Side-chain changes in an antibody Fv directed at a TonB C-terminal domain

A largely helical surface that mixes long, charged side chains with small and nonpolar ones poses a problem of balance: a binder must cover the nonpolar parts without leaving the neighbouring charges buried and unpaired. The site considered here is such a surface, on a TonB C-terminal domain-containing protein from Sphaerotilaceae. All structures and binding effects described below are computed predictions rather than measurements.

Target sequence: MFERNKGAIYALYNRALREDPSLQGKVVLELKIAPAGDVVGVRIVSSELHASELEGKLLARVRQFDFGAKDVEQMVVSWPVDFLPS

Starting Fv: VH: EVQLLESGGGVVQPGGSLRLSCAASGFTFSSYEMNWVRQAPGRGLEWVSAISSSGRHTYYADSVKGRFTISRDNSKNTLYLQMNSLRAEDTAVYYCAKDSFSDDDSSTTYGLDYWGQGTLVTVSS VL: DIVMTQSPLSLPVTPGEPASISCRSSQSEVFKYGVKFVDWYLQKPGQSPQLLIYLGSNRYSGVPDRFSGSGSGTDFTLKISRVEAEDVGVYYCMQTLQLPLTFGQGTRLEIK

This is the structural model for those sequences.
């Protein structure tokens, strides 16, 4: 489910490293996904980044993901993400 | 209808200077990182320089550091490359290239998605 | 700097047949987080380069589905399932992991 969309997240992180190479850590996102597959809510549950600008960009980018229609009610999912600079 | 139009190329002697311009239209210029990529005649592509969407951060290939300066004017939708102390090996077609990656746009496309037609710089005595 | 090495450098192909172009990175970090930090570009004769594939396997808008990209580790491949006359040109891979951005030396695809 997340494999198709993780490129966007890591591309954003990789670009942020050009400006701040010290960025690293774990982030846990919580997504609310509508039956149509669009994201209707996203928040950071926890973050080791200590980087509000990157965190804001991550939220904005994830808000735009499309997971495709499902024959189910709205889902709430947890997405742990590791950002390792090397 | 994204368009990138380079200008300012020409013939110059070694040690001379040129300023290239790239006029952008059809997209929110201030939201995207911009690049210069060059191609010597009969040769491959070489990345030259990049500038962040705000202009705050600039990056250069080692071959041009200290001689070239990238800049942008977001109020005029224009990217620039000031080229000083030009050498024969700088002879190339110079392309302006848009990065598709945007901090504040939901684009899911990445890479250098639009390129100008190029402007030829010839450094010869 | 990350060196991208393409093979073959010249690729004559009969129309309708498949073509495969390889690109090898000097550093395995080009495949990182399960993400391929490699793009593919085509430069048709007399034209500017155009983006074909981004992040290793994603086709850019308007690119025909006969083009596909794959790879892992240090090895990346562009495949054309059925070469057409309009596919003639020079193909470049480029790593997008770090600056300086670096291209492969190019593969010239020609109709024989």
């Amino acid at each position: 489910m997340f494999e198709r969309n993780k490129g966007a997240i890591y591309a954003l992180y990789n670009r942020a490293l050009r400006e701040d190479p010290s960025l690293q850590g774990k982030v846990v996102l919580e997504l609310k996904i509508a039956p149509a597959g669009d994201v209707v809510g996203v928040r950071i549950v926890s973050s080791e980044l200590h980087a509000s600008e990157l965190e804001g960009k991550l939220l904005a980018r994830v808000r735009q993901f499309d997971f495709g229609a499902k024959d189910v009610e709205q889902m709430v999912v947890s997405w742990p993400v590791d950002f390792l600079p090397s | 209808e994204v368009q990138l139009l380079e200008s300012g190329g020409g013939v110059v002697q070694p040690g001379g200077s040129l300023r290239l311009s790239c006029a952008a239209s059809g997209f929110t210029f201030s939201s995207y990182e911009m690049n210069w990529v060059r191609q010597a005649p009969g040769r491959g592509l070489e990345w030259v320089s990049a500038i962040s969407s705000s202009g705050r951060h600039t990056y250069y290939a080692d071959s041009v550091k200290g001689r070239f300066t990238i800049s942008r004017d977001n109020s005029k939708n224009t990217l620039y490359l000031q080229m000083n102390s030009l050498r024969a090996e700088d002879t190339a077609v110079y392309y302006c290239a848009k990065d598709s990656f945007s901090d504040d746009d939901s684009s899911t496309t990445y890479g250098l998605d639009y390129w100008g037609q190029g402007t030829l710089v010839t450094v010869s005595s | 700097d990350i060196v991208m090495t393409q093979s073959p450098l010249s690729l004559p192909v009969t129309p309708g047949e498949p073509a495969s172009i390889s690109c090898r990175s000097s550093q395995s970090e080009v495949f990182k987080y399960g993400v391929k930090f490699v793009d593919w570009y085509l430069q048709k004769p007399g034209q500017s380069p155009q983006l074909l594939i981004y992040l290793g396997s994603n086709r850019y808008s308007g690119v025909p589905d006969r083009f596909s990209g794959s790879g892992s580790g240090t090895d990346f491949t562009l495949k054309i399932s059925r070469v057409e006359a309009e596919d003639v040109g020079v193909y470049y891979c480029m790593q997008t992991l770090q600056l300086p951005l670096t291209f492969g030396q190019g593969t010239r695809l020609e109709i024989k």

Numbering is sequential along each chain and follows no antibody scheme. Binder residues are marked heavy or light, and unmarked residues belong to the target. Each variant is ranked for predicted binding against the parent sequence, meaning the best design up to that point.

Variant 1. In heavy D103E + light E29S, the CDR-H3 aspartate being replaced forms a salt bridge with Lys57, while light Glu29 has no persistent target contact. The variant ranks about the same as the parent sequence and is not kept. Heavy Glu103 loses the bridge and lies near the like-charged Glu19, and heavy Ser106 gains contact with Arg61. The bridge may contribute little, or its loss may be offset.

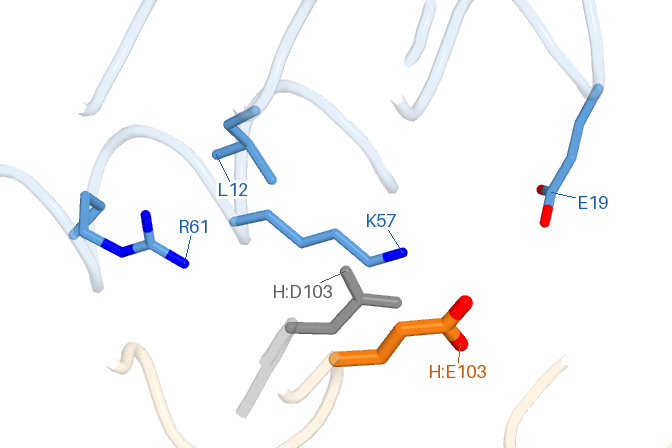
Heavy D103E near Glu19, Lys57 and Arg61, with the old side chain in gray, the new one in orange and target residues in blue. Throughout, dashed lines are the polar contacts of just the one model drawn; the text follows the consensus of the predictions, so the two can differ.

Variant 2. The mutations are heavy S102R + light Y33E + light F37W. Heavy Ser102 has no regular partner, light Tyr33 lies against Tyr10, Tyr13 and Leu84, and light Phe37 rests on Asn14. The ranking hardly moves, so the parent sequence stands. Light Glu33 keeps Tyr10 and a backbone hydrogen bond to Lys6 but loses Tyr13 and Leu84. The broader ring of light Trp37 adds Tyr10 and Ala11, possibly compensating, and heavy Arg102 stays unengaged.

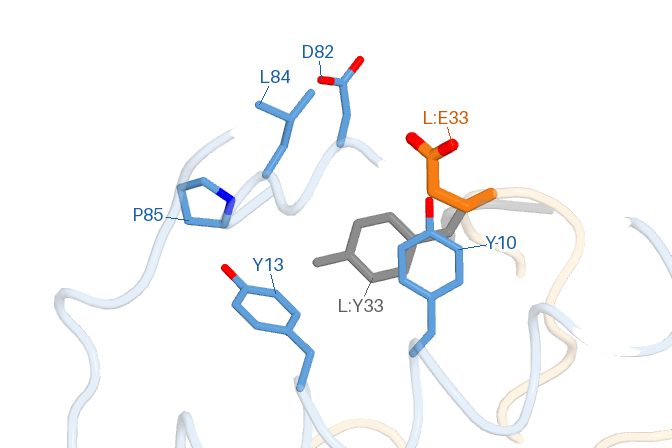
Light Y33E beside Tyr10, Tyr13 and Leu84.

Variant 3. Heavy F101L + heavy D105S changes a CDR-H3 phenylalanine seated on Leu12 and Arg15 and an aspartate that only grazes Gln64. This variant ranks better and becomes the parent sequence. Heavy Leu101 keeps the same partners and heavy Ser105 settles against Ala60, although light Lys32 loses its hydrogen bond to the Pro85 backbone. Leucine may fit the helix more easily, or a small neutral serine may let the loop approach more closely.

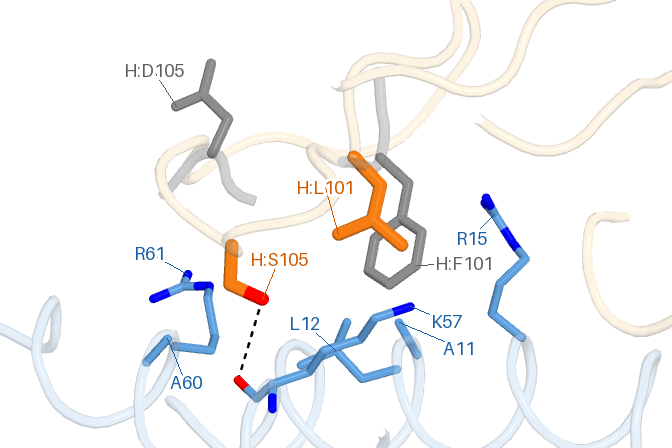
Heavy F101L + heavy D105S with Leu12, Arg15 and Ala60.

Variant 4. Heavy E33Q + heavy R56N + light G34Q + light L97Y alters both chains. Heavy Glu33 forms salt bridges with Arg15 and Arg18, heavy Arg56 and light Gly34 brush Glu53 and Lys6 respectively, and the light Leu97 backbone hydrogen-bonds to Asn14. The combination ranks worse and is dropped. Light Gln34 gains a hydrogen bond to Lys6 and light Tyr97 adds packing against Asn14, but heavy Asn56 is disengaged and heavy Gln33 only skims Arg15 and Glu19. The lost charge pairing probably outweighs the gains.

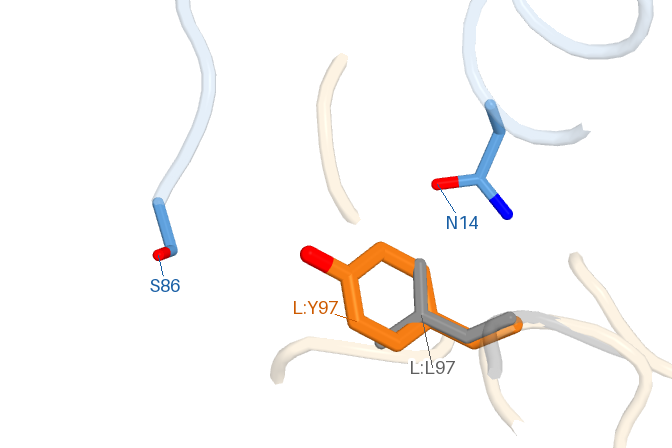
Light L97Y near Asn14 and Ser86.

Variant 5. Heavy L101F + heavy S105D + heavy Y110P restores two starting residues, at positions touching Leu12, Arg15 and Ala60. It also replaces a tyrosine that covers Ala8 and Ala11 and hydrogen-bonds to Arg61 and the Ala8 backbone. The result ranks worse, leaving the parent sequence in place. Heavy Phe101 retains Leu12 and Arg15, but heavy Asp105 loses Ala60 and heavy Pro110 scarcely reaches the target. Proline may constrain the loop as well as remove contacts, though the reversions could also explain the decline.

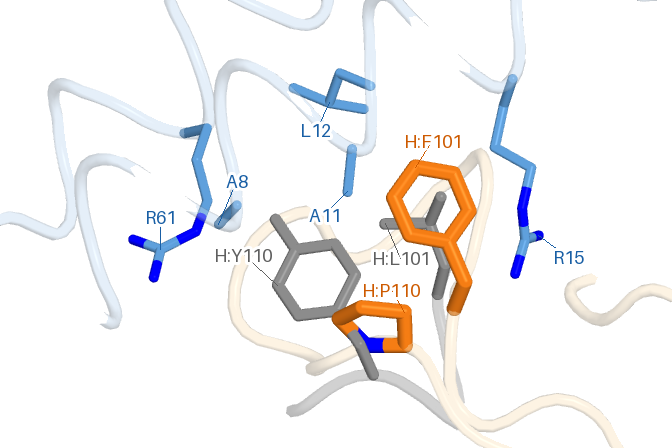
Heavy L101F + heavy Y110P with Ala8, Ala11, Leu12, Arg15 and Arg61.

Variant 6. In heavy D99N + heavy S106A, the aspartate is salt-bridged to Arg15 and the serine makes marginal contact with Gln64. The variant ranks far worse and is discarded. No reliable binding geometry emerges, so new contacts cannot be assigned. Asparagine preserves the size of aspartate but not its charge, which makes the lost pairing with Arg15 the likelier cause.

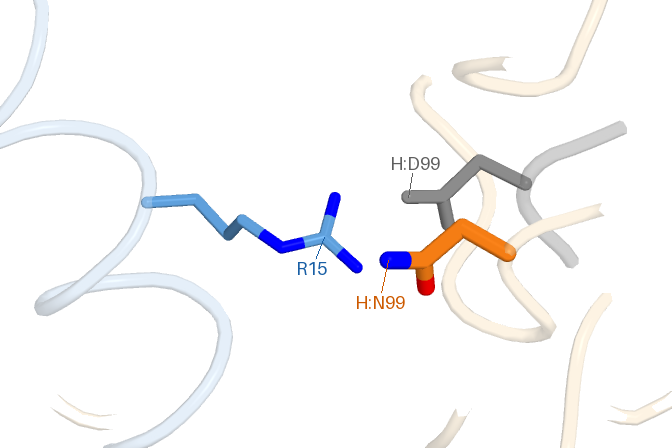
Heavy D99N next to Arg15.

Variant 7. Heavy H57R + light L55V + light L99D replaces a histidine lying against Glu19, a leucine just reaching Gly7 and Ala11, and a leucine resting on Arg18. It ranks far worse than the parent sequence, which is retained. The complex cannot be modelled with confidence, so contacts offer no explanation. Placing opposite charges near Glu19 and Arg18 looks complementary, but it does not ensure a favorable prediction.

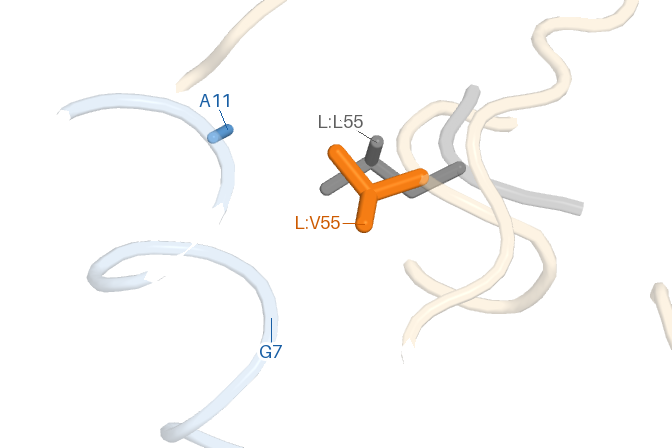
Light L55V near Gly7 and Ala11.

Variant 8. The mutations are heavy D103V + heavy T108N + light Y33H + light L99V. Heavy Asp103 pairs with Lys57 but sits near the like-charged Glu53, and heavy Thr108 leans on Arg61. Light Tyr33 covers Tyr10, Tyr13 and Leu84, and light Leu99 meets Arg18. The set ranks better and is carried forward. Heavy Val103 nestles against Leu12, Lys57 and Ala60, while heavy Asn108 and the heavy Ser105 backbone hydrogen-bond to Arg61. Light His33 keeps Tyr10 but gives up Tyr13 and Leu84, and light Val99 keeps Arg18. Trading a partly repelled charge for nonpolar packing plausibly helps, although no mutation is isolated.

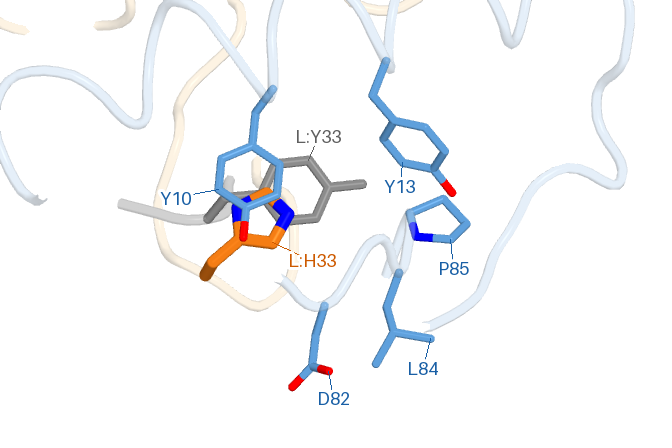
Light Y33H beside Tyr10, Tyr13, Asp82 and Leu84.

Variant 9. Heavy E33T + heavy V103H + heavy Y110S + light K32L changes the glutamate bridging Arg15 and Arg18, the valine on Leu12, Lys57 and Ala60, the tyrosine over Gly7, Ala8 and Ala11, and a lysine skirting the target's C-terminal residues. Ranking far worse, it is not adopted. Its placement on the target is uncertain. Lost salt bridges, crowding by histidine and poorer coverage by serine could each contribute.

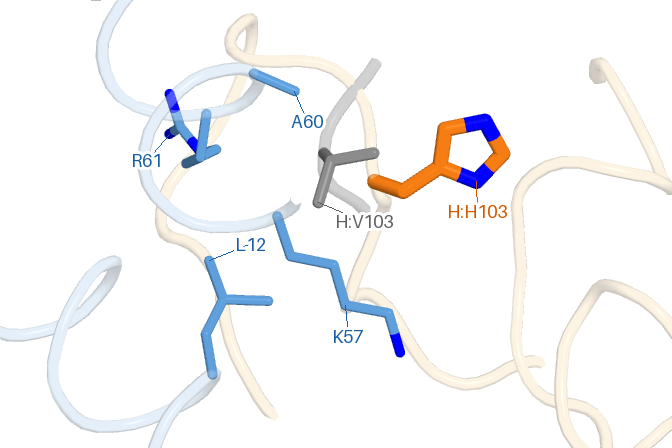
Heavy V103H, laid onto the parent pose, with Leu12, Lys57, Ala60 and Arg61.

Variant 10. In heavy S31T + heavy S53D + heavy Y110L, neither serine has a stable partner, while the tyrosine covers Gly7, Ala8 and Ala11 and hydrogen-bonds to the Ala8 backbone. The variant ranks better and is the new parent sequence. Heavy Leu110 lies on Gly7 and Ala11, heavy Leu101 extends to Ala8, and heavy Asn108 gains a hydrogen bond to the Arg4 backbone. Heavy Asp53 just reaches Lys57, and heavy Thr31 remains free. Leucine appears sufficient to cover these small helix residues, and the added acid may suit the nearby lysine.

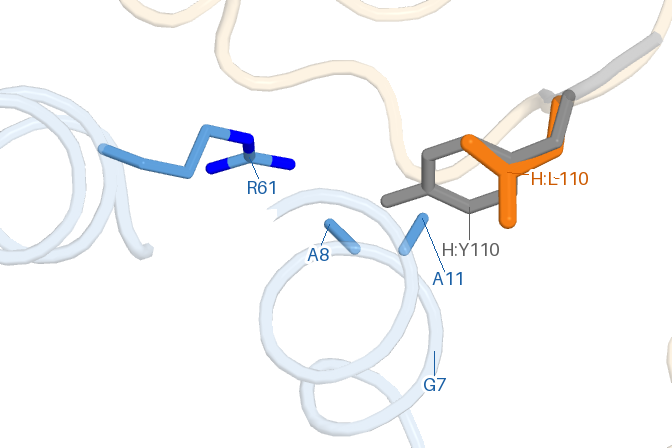
Heavy Y110L with Gly7, Ala8, Ala11 and Arg61.

Variant 11. Heavy H57Y + light F31N replaces a histidine hydrogen-bonded to Glu19 and a phenylalanine touching Tyr13, Asn14, Pro85 and Ser86. The pair ranks level with the parent sequence and is not kept. Heavy Tyr57 stays against Glu19 but hydrogen-bonds to Glu53, and light Asn31 makes only glancing contacts. Gains elsewhere, including a salt bridge from heavy Asp53 to Lys57, may balance the lost aromatic packing.

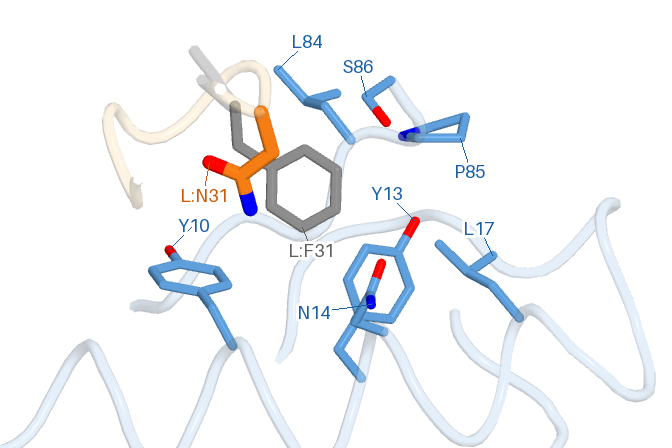
Light F31N among Tyr10, Tyr13, Asn14, Pro85 and Ser86.

Variant 12. The mutations are heavy Y59F + heavy L101I + light G34F. Heavy Tyr59 lies against Arg18 and Glu19 and hydrogen-bonds to the latter, heavy Leu101 spans Ala8, Ala11, Leu12 and Arg15, and light Gly34 grazes Lys6. This variant ranks far worse and is set aside. Heavy Phe59 loses Glu19, heavy Ile101 loses Ala8, heavy Val103 parts from Arg61, and light Phe34 finds no partner. The missing hydroxyl, the altered branching or a loop that needs glycine could be responsible, though the contact changes are modest for so large a drop.

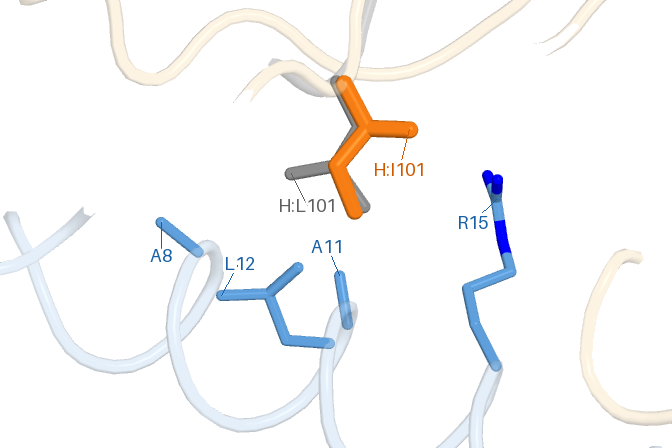
Heavy L101I with Ala8, Ala11, Leu12 and Arg15.

Variant 13. Heavy E33F + heavy S106T + heavy N108I + light G34Q affects the glutamate paired with Arg15 and Arg18, a serine on Gln64, an asparagine hydrogen-bonded to Asn5, Arg61 and the Arg4 backbone, and the glycine near Lys6. The parent sequence is retained because the variant ranks far worse. No dependable complex is predicted. Phenylalanine and isoleucine cannot supply the salt bridges and side-chain hydrogen bonds they displace, which is a likely reason.

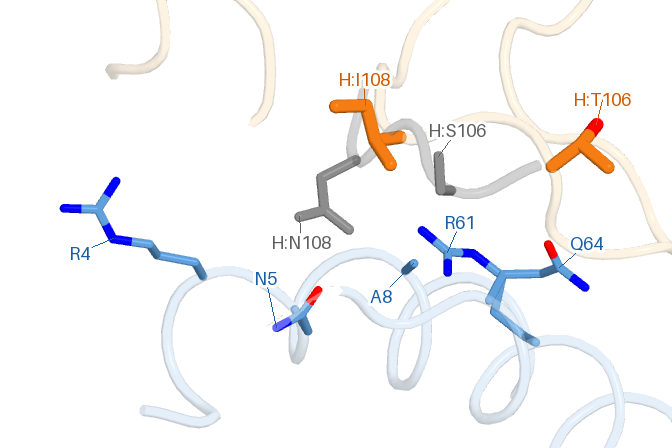
Heavy N108I + heavy S106T, laid onto the parent pose, with Arg4, Asn5, Arg61 and Gln64.

Variant 14. In heavy D104T + light E29V + light L97F, the aspartate brushes Gln64, the glutamate has no lasting contact, and the leucine hydrogen-bonds to Asn14 through its backbone. The ranking is essentially unchanged, as is the contact pattern at these positions, and the parent sequence stays. Light Phe31 gains Tyr10 and Leu17 without evident benefit. A bond made by the backbone probably leaves some freedom in the choice of side chain.

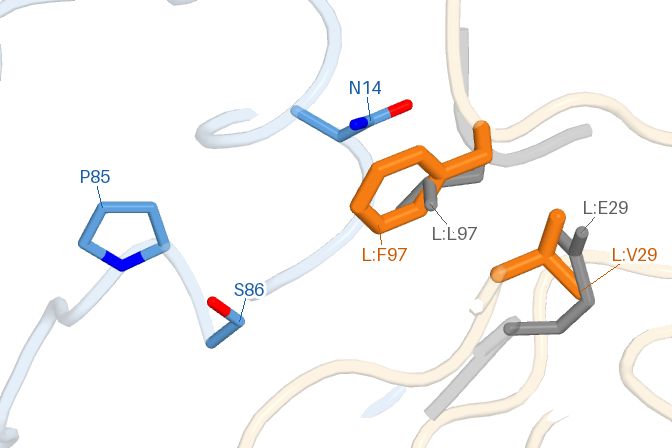
Light L97F + light E29V with Asn14, Pro85 and Ser86.

Variant 15. Heavy H57Y + heavy D104T changes the histidine bonded to Glu19 and the aspartate at the edge of Gln64. It ranks about the same and is not carried forward. Heavy Tyr57 again touches Glu19 and hydrogen-bonds to Glu53, while heavy Thr104 remains peripheral. Exchanging one glutamate partner for another seems to be an even trade.

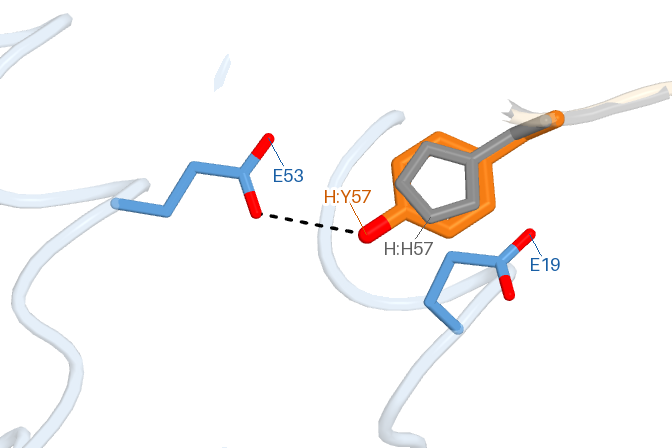
Heavy H57Y near Glu19 and Glu53.

Variant 16. Heavy D104N + light L97I revisits the aspartate near Gln64 and the leucine whose backbone bonds to Asn14. Ranking neither better nor worse, it leaves the parent sequence in place. Heavy Asn104 still only grazes Gln64, and light Ile97 loses the hydrogen bond while staying close to Asn14. That bond may therefore add little to predicted binding.

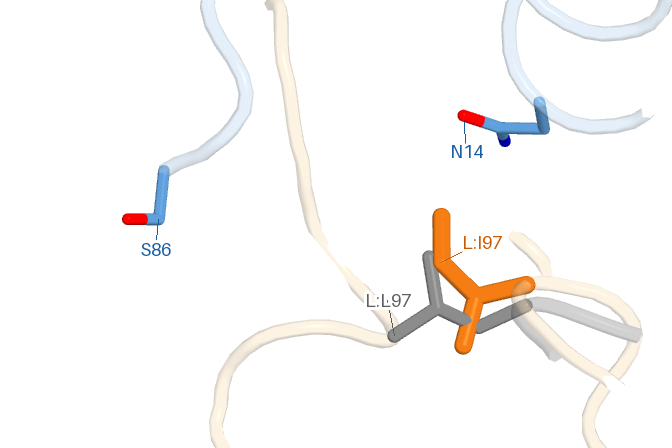
Light L97I near Asn14 and Ser86.

Variant 17. Heavy H57Y + heavy T109E + light E29V replaces the histidine at Glu19 and two residues without persistent target contacts. The variant ranks on a par with the parent sequence and is not adopted. Heavy Tyr57 hydrogen-bonds to Glu53 and light Phe31 gains Tyr10. Heavy Glu109 and light Val29 remain unengaged, which probably explains why their changes in charge are tolerated.

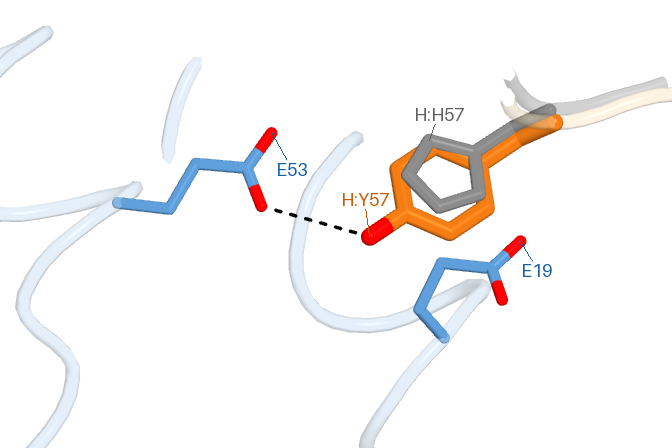
Heavy H57Y with Glu19 and Glu53.

The best design overall is variant 10, which ranks far better than the starting Fv and has a confidently predicted interface. It carries heavy S31T + S53D + F101L + D103V + D105S + T108N + Y110L and light Y33H + L99V.

Final Fv: VH: EVQLLESGGGVVQPGGSLRLSCAASGFTFSTYEMNWVRQAPGRGLEWVSAISDSGRHTYYADSVKGRFTISRDNSKNTLYLQMNSLRAEDTAVYYCAKDSLSVDSSSNTLGLDYWGQGTLVTVSS VL: DIVMTQSPLSLPVTPGEPASISCRSSQSEVFKHGVKFVDWYLQKPGQSPQLLIYLGSNRYSGVPDRFSGSGSGTDFTLKISRVEAEDVGVYYCMQTLQVPLTFGQGTRLEIK

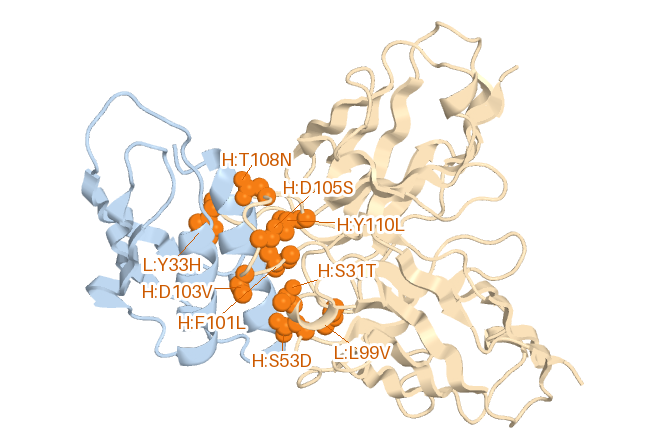
The whole final complex, with the target in pale blue, the binder in pale orange and side chains that differ from the start as orange spheres.

Because the mutations come in groups, preferences at single positions are inferences. The predictions favor acidic side chains at heavy 33, facing Arg15 and Arg18, and at heavy 99, facing Arg15. Beside these, they favor aliphatic CDR-H3 residues: leucines at heavy 101 and 110 over Gly7, Ala8, Ala11 and Leu12, and valine at heavy 103 between Leu12 and Ala60. Small neutral polar residues at heavy 105 to 108 suit the region around Asn5, Arg61 and Gln64. Near Glu19, the favored choices are tyrosine at heavy 59 and either histidine or tyrosine at heavy 57. Light Phe31, His33, Val35 and Phe37 cover the surface around Tyr10 and Asn14, with some latitude at the aromatic positions, and light Val99 rests on Arg18. Heavy 104 and light 29 appear permissive.

The predictions argue against neutralizing heavy Glu33 or Asp99. Other changes seen only in variants that rank worse also call for caution, notably proline or serine at heavy 110, isoleucine at heavy 101 or 108, loss of the heavy Tyr59 hydroxyl, arginine at heavy 57, aspartate at light 99, and larger residues in place of light Gly34.